# A minibinder against ribosomal protein YlxQ

The starting design was an 83-residue minibinder that laid its β-sheet across ribosomal protein YlxQ from Eubacteriales, with one strand running alongside the target's C-terminal segment. All structures and outcomes here were computed, so each verdict describes the quality of a predicted interface that no experiment has checked.

Target sequence: MTDAVANLLGLCRRAGKVISGETAVQNAFMKNEIKLLILAGDASKRSQEKFMQLAKENSVPAFCYSSKNELGFLLGKAPRTVVAIIDEQLARGIAGAMERGEIDLCTL

Starting binder sequence: SPFRLRFQAKKGELEVEVRKISRRPYGKLQAVARVDGEPAAFLFELEDGRPVLLYFASPISDRVSDEDAQRLLEEIVARAEAQ

Computed backbone of the complex, before any changes:
């Protein structure tokens, strides 16, 4: 089965409710548009720190997910370090999908 | 299994529901939770078995100092290891 987060990102794309790329997302923070942030799991330390701080300053939930290549693929774009959701209901759906899974530190 | 805890932050008690803990690239881990009903994520590393918070982001971030976020993460990991 396809990942629920990936399916919801596809829906966000079709609905026009996603912003991606570092400059565009930074500008969207300045406009207070962002409801949820996704960071690629392979983002550089510099990018992670920058967008983590922006999300914290704006009280926006942020999740690490997938990779730059996969995020780009899901959005029909080049690899993307960062993706922002600007619709509250879709953001809540994605956050809910991020919560599904197991807690298992013993196998780490 | 998901678990709940109550955590005493400087700005008051928080109800925390930890839903998922998973591995991320480069030796990082991510805990996904609800804090007073709001979504929250902790990205962290384990240093000698101790969690070190890299970031915490949530709609309630203004109610949780960096110090309290680290303390909360320590409780989350301790409770997860006890399972």
């Amino acid at each position: 089965m396809t990942d629920a987060v990936a399916n919801l990102l596809g829906l966000c794309r079709r609905a026009g409710k996603v912003i991606s790329g570092e400059t565009a997302v930074q500008n969207a923070f300045m406009k207070n548009e962002i409801k949820l942030l996704i960071l690629a799991g392979d983002a550089s330390k510099r990018s992670q720190e920058k967008f983590m701080q922006l999300a914290k300053e704006n009280s926006v939930p942020a999740f690490c997910y997938s990779s730059k290549n996969e995020l780009g693929f899901l959005l029909g774009k080049a690899p993307r370090t960062v993706v922002a959701i600007i619709d509250e209901q879709l953001a809540r759906g994605i956050a809910g999908a991020m919560e599904r899974g197991e807690i298992d530190l013993c196998t780490l | 299994s998901p678990f709940r805890l109550r955590f005493q932050a400087k700005k008051g008690e928080l109800e925390v529901e930890v839903r998922k803990i998973s591995r991320r690239p480069y030796g990082k881990l991510q805990a996904v939770a609800r804090v007073d009903g709001e979504p929250a994520a902790f990205l962290f590393e384990l240093e000698d078995g101790r969690p070190v918070l890299l970031y915490f982001a949530s709609p309630i971030s203004d109610r949780v100092s960096d110090e309290d976020a680290q303390r909360l993460l320590e409780e989350i990991v301790a409770r997860a290891e006890a399972q």

Binder strand 2 paired with the target through a backbone hydrogen bond from I21 to target E102, while binder F3, V18 and I21 gathered around target I103. Strands 3 and 4 covered the target strand carrying F63 and C64, and strand 5 reached target M52, P61 and A62. Salt bridges joined binder R34 to target E99 and binder D66 to target K56.

Each variant introduced one substitution into the incumbent, the best design up to that point, and was compared with it.

## The binder helix and the sheet face

D66E, in the binder's helix, underperformed the starting design in silico by a wide margin. The aspartate had formed the salt bridge with target K56, whereas the glutamate variant could not be placed reliably on the target. Since the charge was preserved, the extra methylene may have spoiled the geometry of the pair, although that alone hardly explains so large a loss.

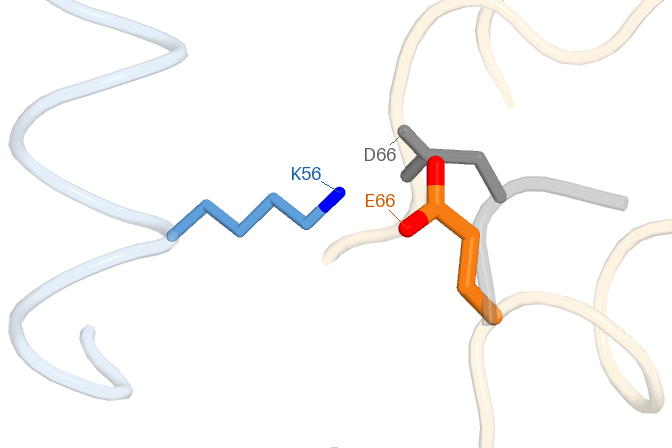
The D66E substitution beside target K56, with the old side chain in gray, the new one in orange and the target residue in blue. In every panel, a dashed line is a polar contact in that particular model; the discussion ignores those that don't recur across predictions.

Further along the helix, A80I also underperformed, though less severely. Alanine had only grazed target I103 and L105, and with isoleucine the binding mode became uncertain. Those hydrophobic neighbours might seem to invite a larger side chain, but there may have been too little room for a branched one.

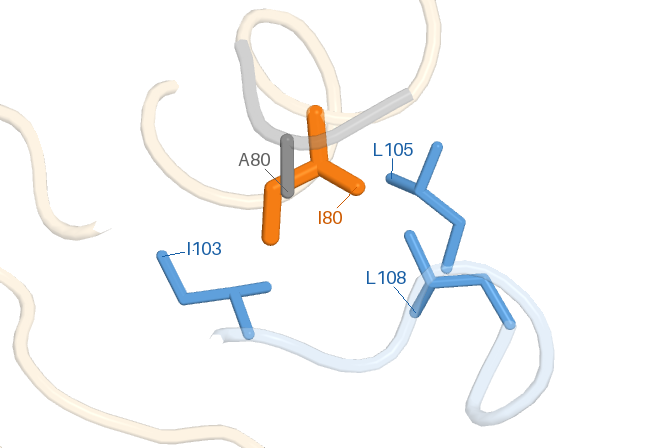
A80I shown with target I103, L105 and L108.

The V32I variant, on strand 3, underperformed the incumbent. Valine had rested against target F63 and E99 in the middle of the interface, and no dependable pose emerged for its replacement. The site was probably filled closely enough that an added methyl group disturbed the seating of the sheet.

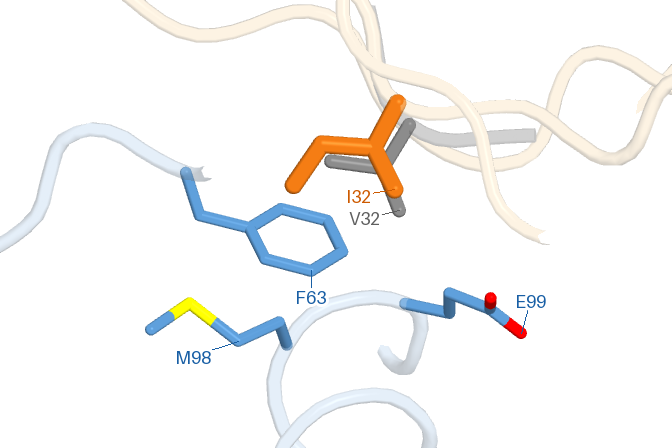
V32I and the target residues F63, M98 and E99.

S58T, in the loop after strand 5, likewise underperformed in silico. Serine had brushed target S59, V60 and P61, while the threonine variant lacked a well-defined placement. Such light contacts offered little explanation, though a β-branched residue could have altered the loop's conformation.

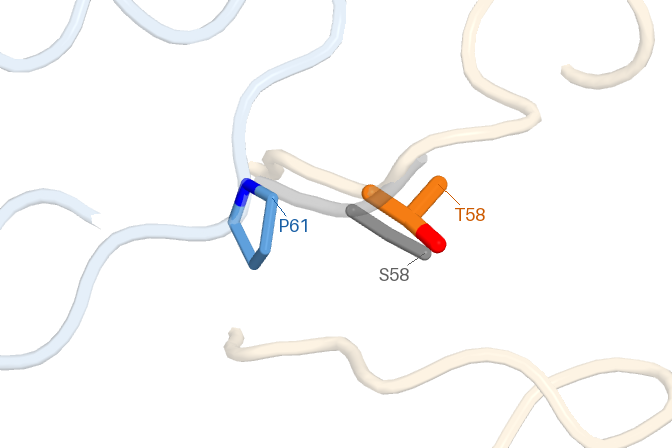
S58T next to target P61.

## Around the target's C-terminal segment

Near the binder's N-terminus, P2L underperformed heavily. Proline had made only marginal contact with target I103, yet with leucine the complex was no longer modelled with confidence. The proline may have mattered more for restraining the start of the chain than for touching the target.

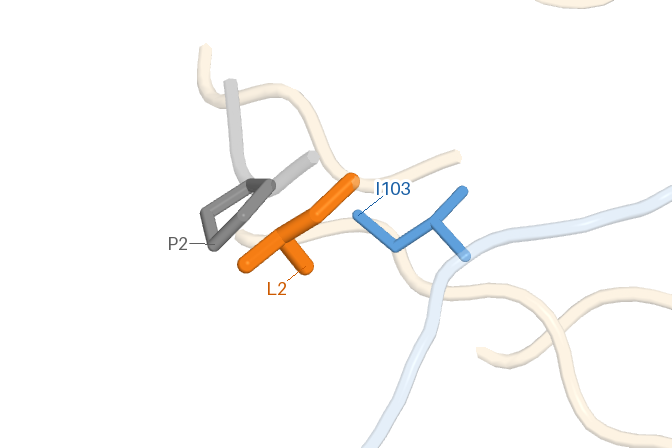
P2L superposed on the earlier design's pose, with target I103.

E81W, at the end of the binder's helix, underperformed the starting design by a long way. Glutamate had lain against target L105, and the tryptophan variant gave no trustworthy arrangement. A broad, rigid ring was perhaps too hard to accommodate here, even beside a leucine.

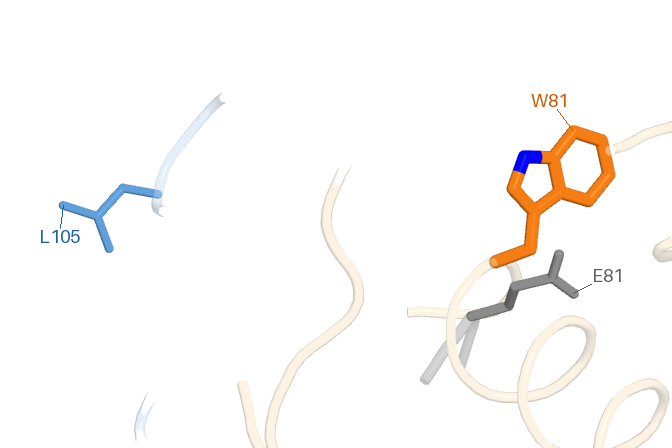
E81W alongside target L105.

At the same position, E81R outperformed the starting design in silico and became the incumbent. The side chain's contact moved from target L105 to the terminal L108, while binder L29 gained packing against target T107 and binder F44 against L108. Unlike tryptophan, arginine offers a long, flexible stem that can adapt to a neighbouring leucine. Its positive charge may also have suited a segment bearing E102, D104 and the chain's end better than glutamate's negative one.

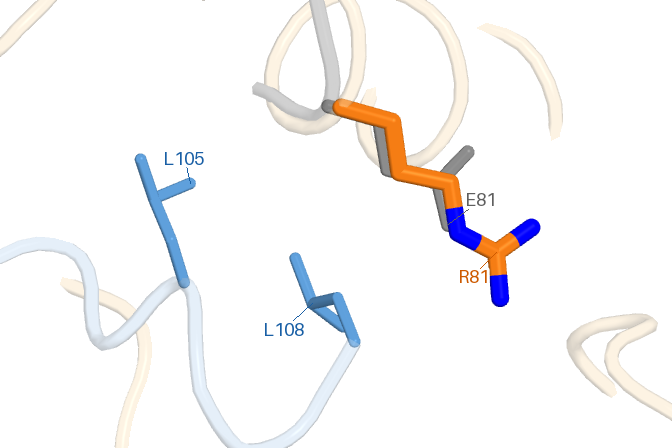
E81R with target L105 and L108.

S22K, on strand 2, greatly underperformed the new incumbent. Serine had been just within reach of target D104, and lysine left the pose unresolved. A nearby acidic residue was therefore no guarantee that a positive charge would help. Space between the paired chains may have been too tight for a long side chain.

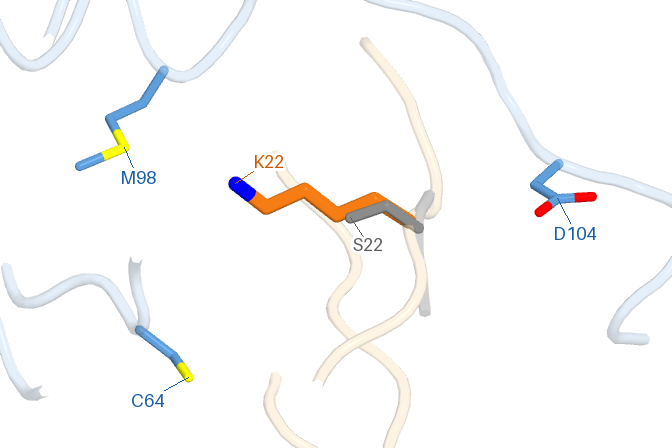
S22K overlaid on the earlier design's pose, with target C64, M98 and D104.

On strand 1, F3Y underperformed sharply in silico. Phenylalanine had packed against target I103, but the tyrosine variant found no convincing fit. The only chemical difference was a hydroxyl, which plausibly either crowded this nonpolar cluster or was buried without a hydrogen-bond partner.

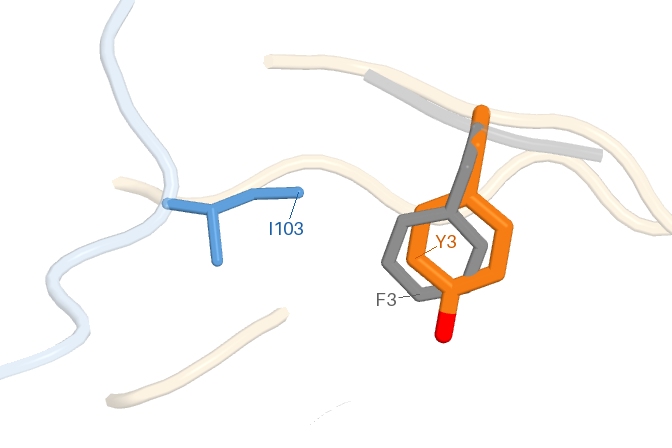
F3Y placed on the earlier design's pose near target I103.

R19F, on strand 2, outperformed the incumbent and was carried forward with E81R. Arginine had both packed against target E99 and formed a salt bridge with it, and phenylalanine kept only the packing. Binder K20 gained a hydrogen bond to the backbone of target M98, binder V32 reached M98, and binder Y55 met target E49. In exchange, K20 lost its packing against E99, binder I21 its backbone bond to target E102, and binder L29 its contact with target T107. The ring may have let the sheet settle more favorably against the target helix, outweighing the lost salt bridge.

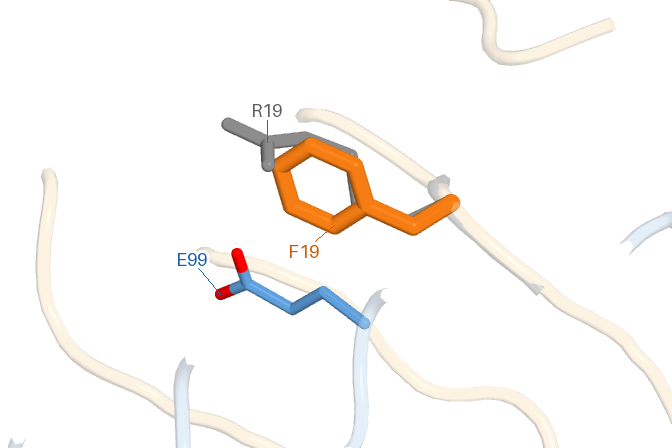
R19F beside target E99.

## Target C64 and the neighbouring loop

The strand 3 substitution Q30T underperformed severely. Glutamine had lain against target C64 and hydrogen-bonded to its backbone, whereas the threonine variant had no reliable pose. Threonine is also polar, but was probably too short to reach that backbone.

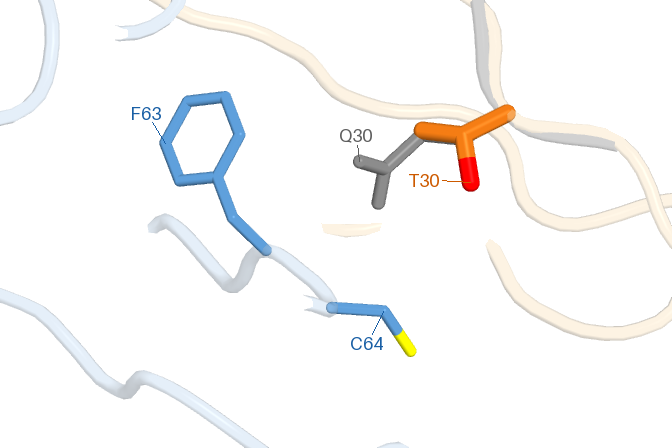
Q30T superposed on the earlier design's pose, with target F63 and C64.

With R24L, on strand 2, the design outperformed the incumbent in silico and replaced it. Leucine packed against target C64, as arginine had. The backbone bond between binder I21 and target E102 returned, and binder P25 and F44 picked up contacts with target D42 and L108 respectively, the latter having lapsed since E81R. Binder P39 drew away from target P61, and binder L43 from C64. Position 24 seemed to need mainly a nonpolar surface, which leucine could supply without bringing a charge into the interface.

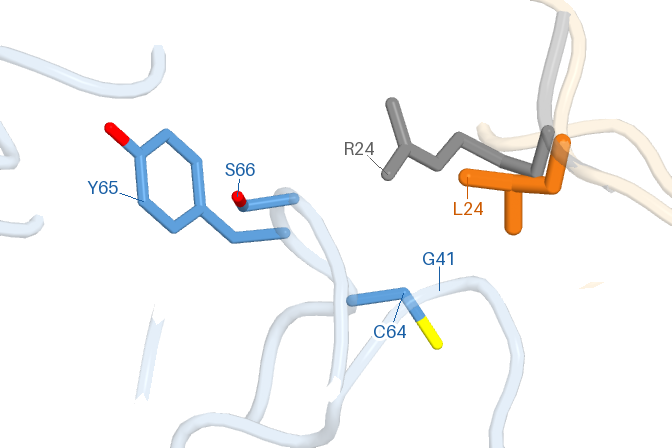
R24L among target G41, C64, Y65 and S66.

Y26N, in the loop between strands 2 and 3, came out about level with the incumbent and was not kept. Tyrosine had leaned on target D42. Asparagine instead made a backbone-to-backbone hydrogen bond with target G41, along with hydrogen bonds to the backbone of target A43 and to target Q48. Binder P39 regained target P61, but binder K28 lost its own hydrogen bond to Q48. The new polar contacts apparently just compensated for what was given up, perhaps because such groups must shed water before they can pair.

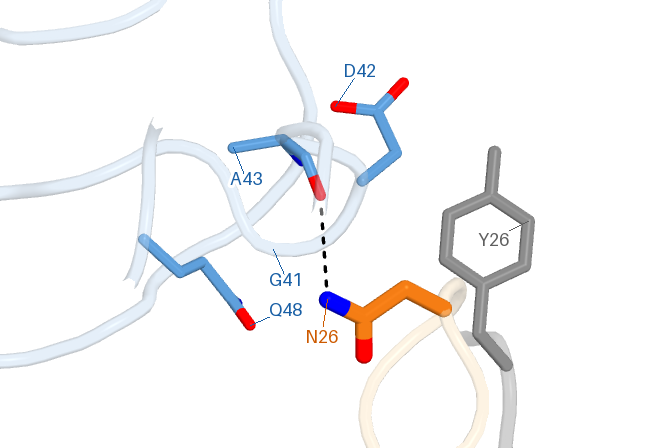
Y26N with target G41, D42, A43 and Q48.

Back on strand 3, Q30I underperformed by a large margin. Isoleucine had no means of reproducing glutamine's side-chain hydrogen bond to the backbone of target C64, and the variant could not be positioned with confidence. Polar threonine and nonpolar isoleucine had now fared alike, which suggested a need for glutamine's reach and amide. Both replacements were β-branched, however, so shape may also have contributed.

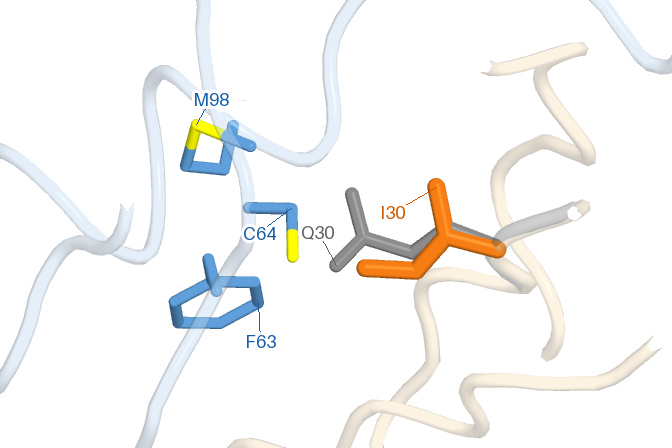
Q30I overlaid on the earlier design's pose, with target F63, C64 and M98.

## The flanks of the sheet

R23Q, on strand 2, roughly matched the incumbent in silico, so arginine stayed. In the incumbent, arginine had packed against target T107, and glutamine did the same, while binder L43 recovered its contact with target C64. Either long polar side chain seemed adequate, with little dependence on charge.

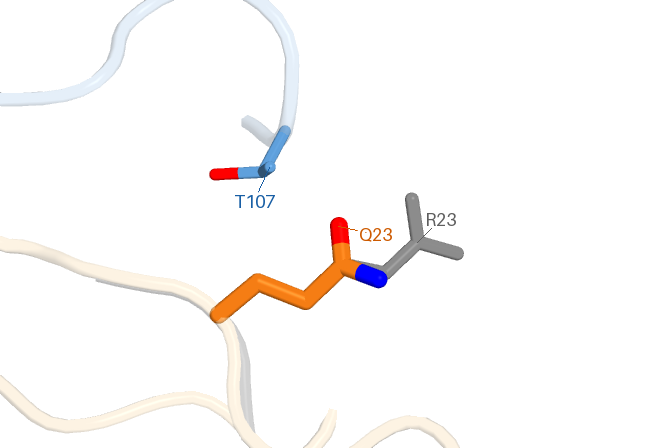
R23Q next to target T107.

On strand 5, A57V outperformed the incumbent and was retained. Alanine had contacted target A62, and valine kept that contact while extending to M52 on the adjacent target helix. Binder L43 also gained M52, binder K28 packed against target Q48, and binder P39 returned to target P61. Valine is well suited to a β-strand, and it probably filled a small hydrophobic gap between the target's helix and strand.

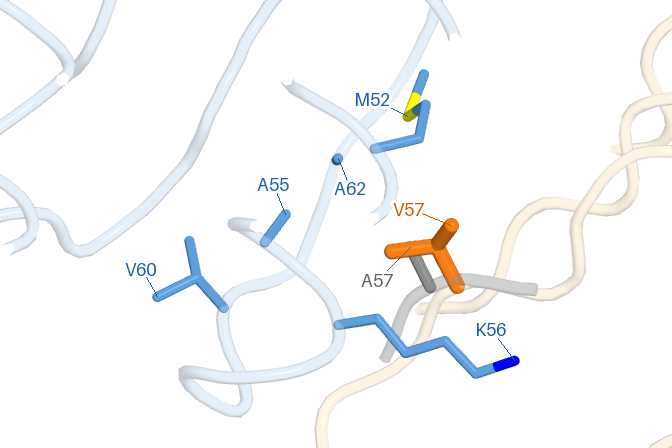
A57V amid target M52, A55, K56, V60 and A62.

## The interface as a whole

The best design of the series combined R19F, R24L, A57V and E81R. It far outperformed the starting design in silico, and its interface was predicted with confidence.

Final binder sequence: SPFRLRFQAKKGELEVEVFKISRLPYGKLQAVARVDGEPAAFLFELEDGRPVLLYFVSPISDRVSDEDAQRLLEEIVARARAQ

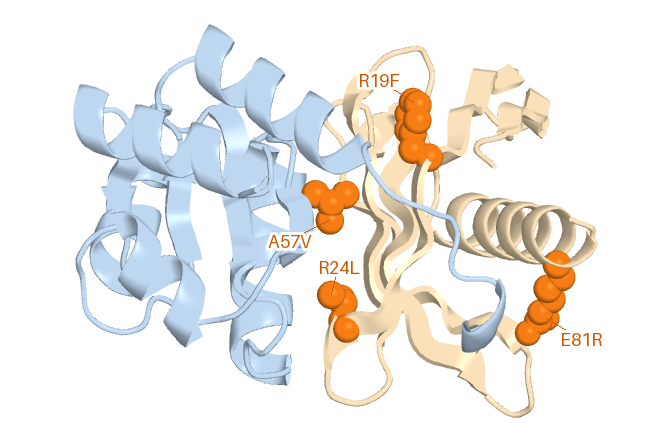
The whole final complex, with the target in pale blue, the binder in pale orange and the side chains that differ from the start as orange spheres.

Against YlxQ, the predictions favored a closely fitted sheet anchored to the target's backbone. In the final model, binder I21 paired with target E102 and D104, binder K20 bonded to the backbone of target M98 and R100, and binder Q30 bonded to that of target C64. Around these anchors, the preferred binder side chains were nonpolar and specific in size: phenylalanine at 3 against target I103, phenylalanine at 19 against E99, leucine at 24 against C64, valine at 32 against F63 and M98, and valine at 57 between M52 and A62. Among the charged residues, binder R34 and D66 kept their salt bridges to target E99 and K56, and binder R81 both packed against target L108 and hydrogen-bonded to its backbone. Binder positions 23 and 26 were more permissive, accepting glutamine and asparagine respectively.

The predictions disfavored shorter, branched replacements for binder Q30, a hydroxyl on F3, leucine in place of P2, tryptophan at 81, and the larger side chains tried at S22, V32, S58, D66 and A80. Several of those substitutions looked conservative, so chemical similarity was a poor guide to predicted binding. The models favored keeping the backbone anchors and adding bulk selectively, as at position 57, where a slightly larger side chain reached a further nonpolar target residue while holding its existing contact.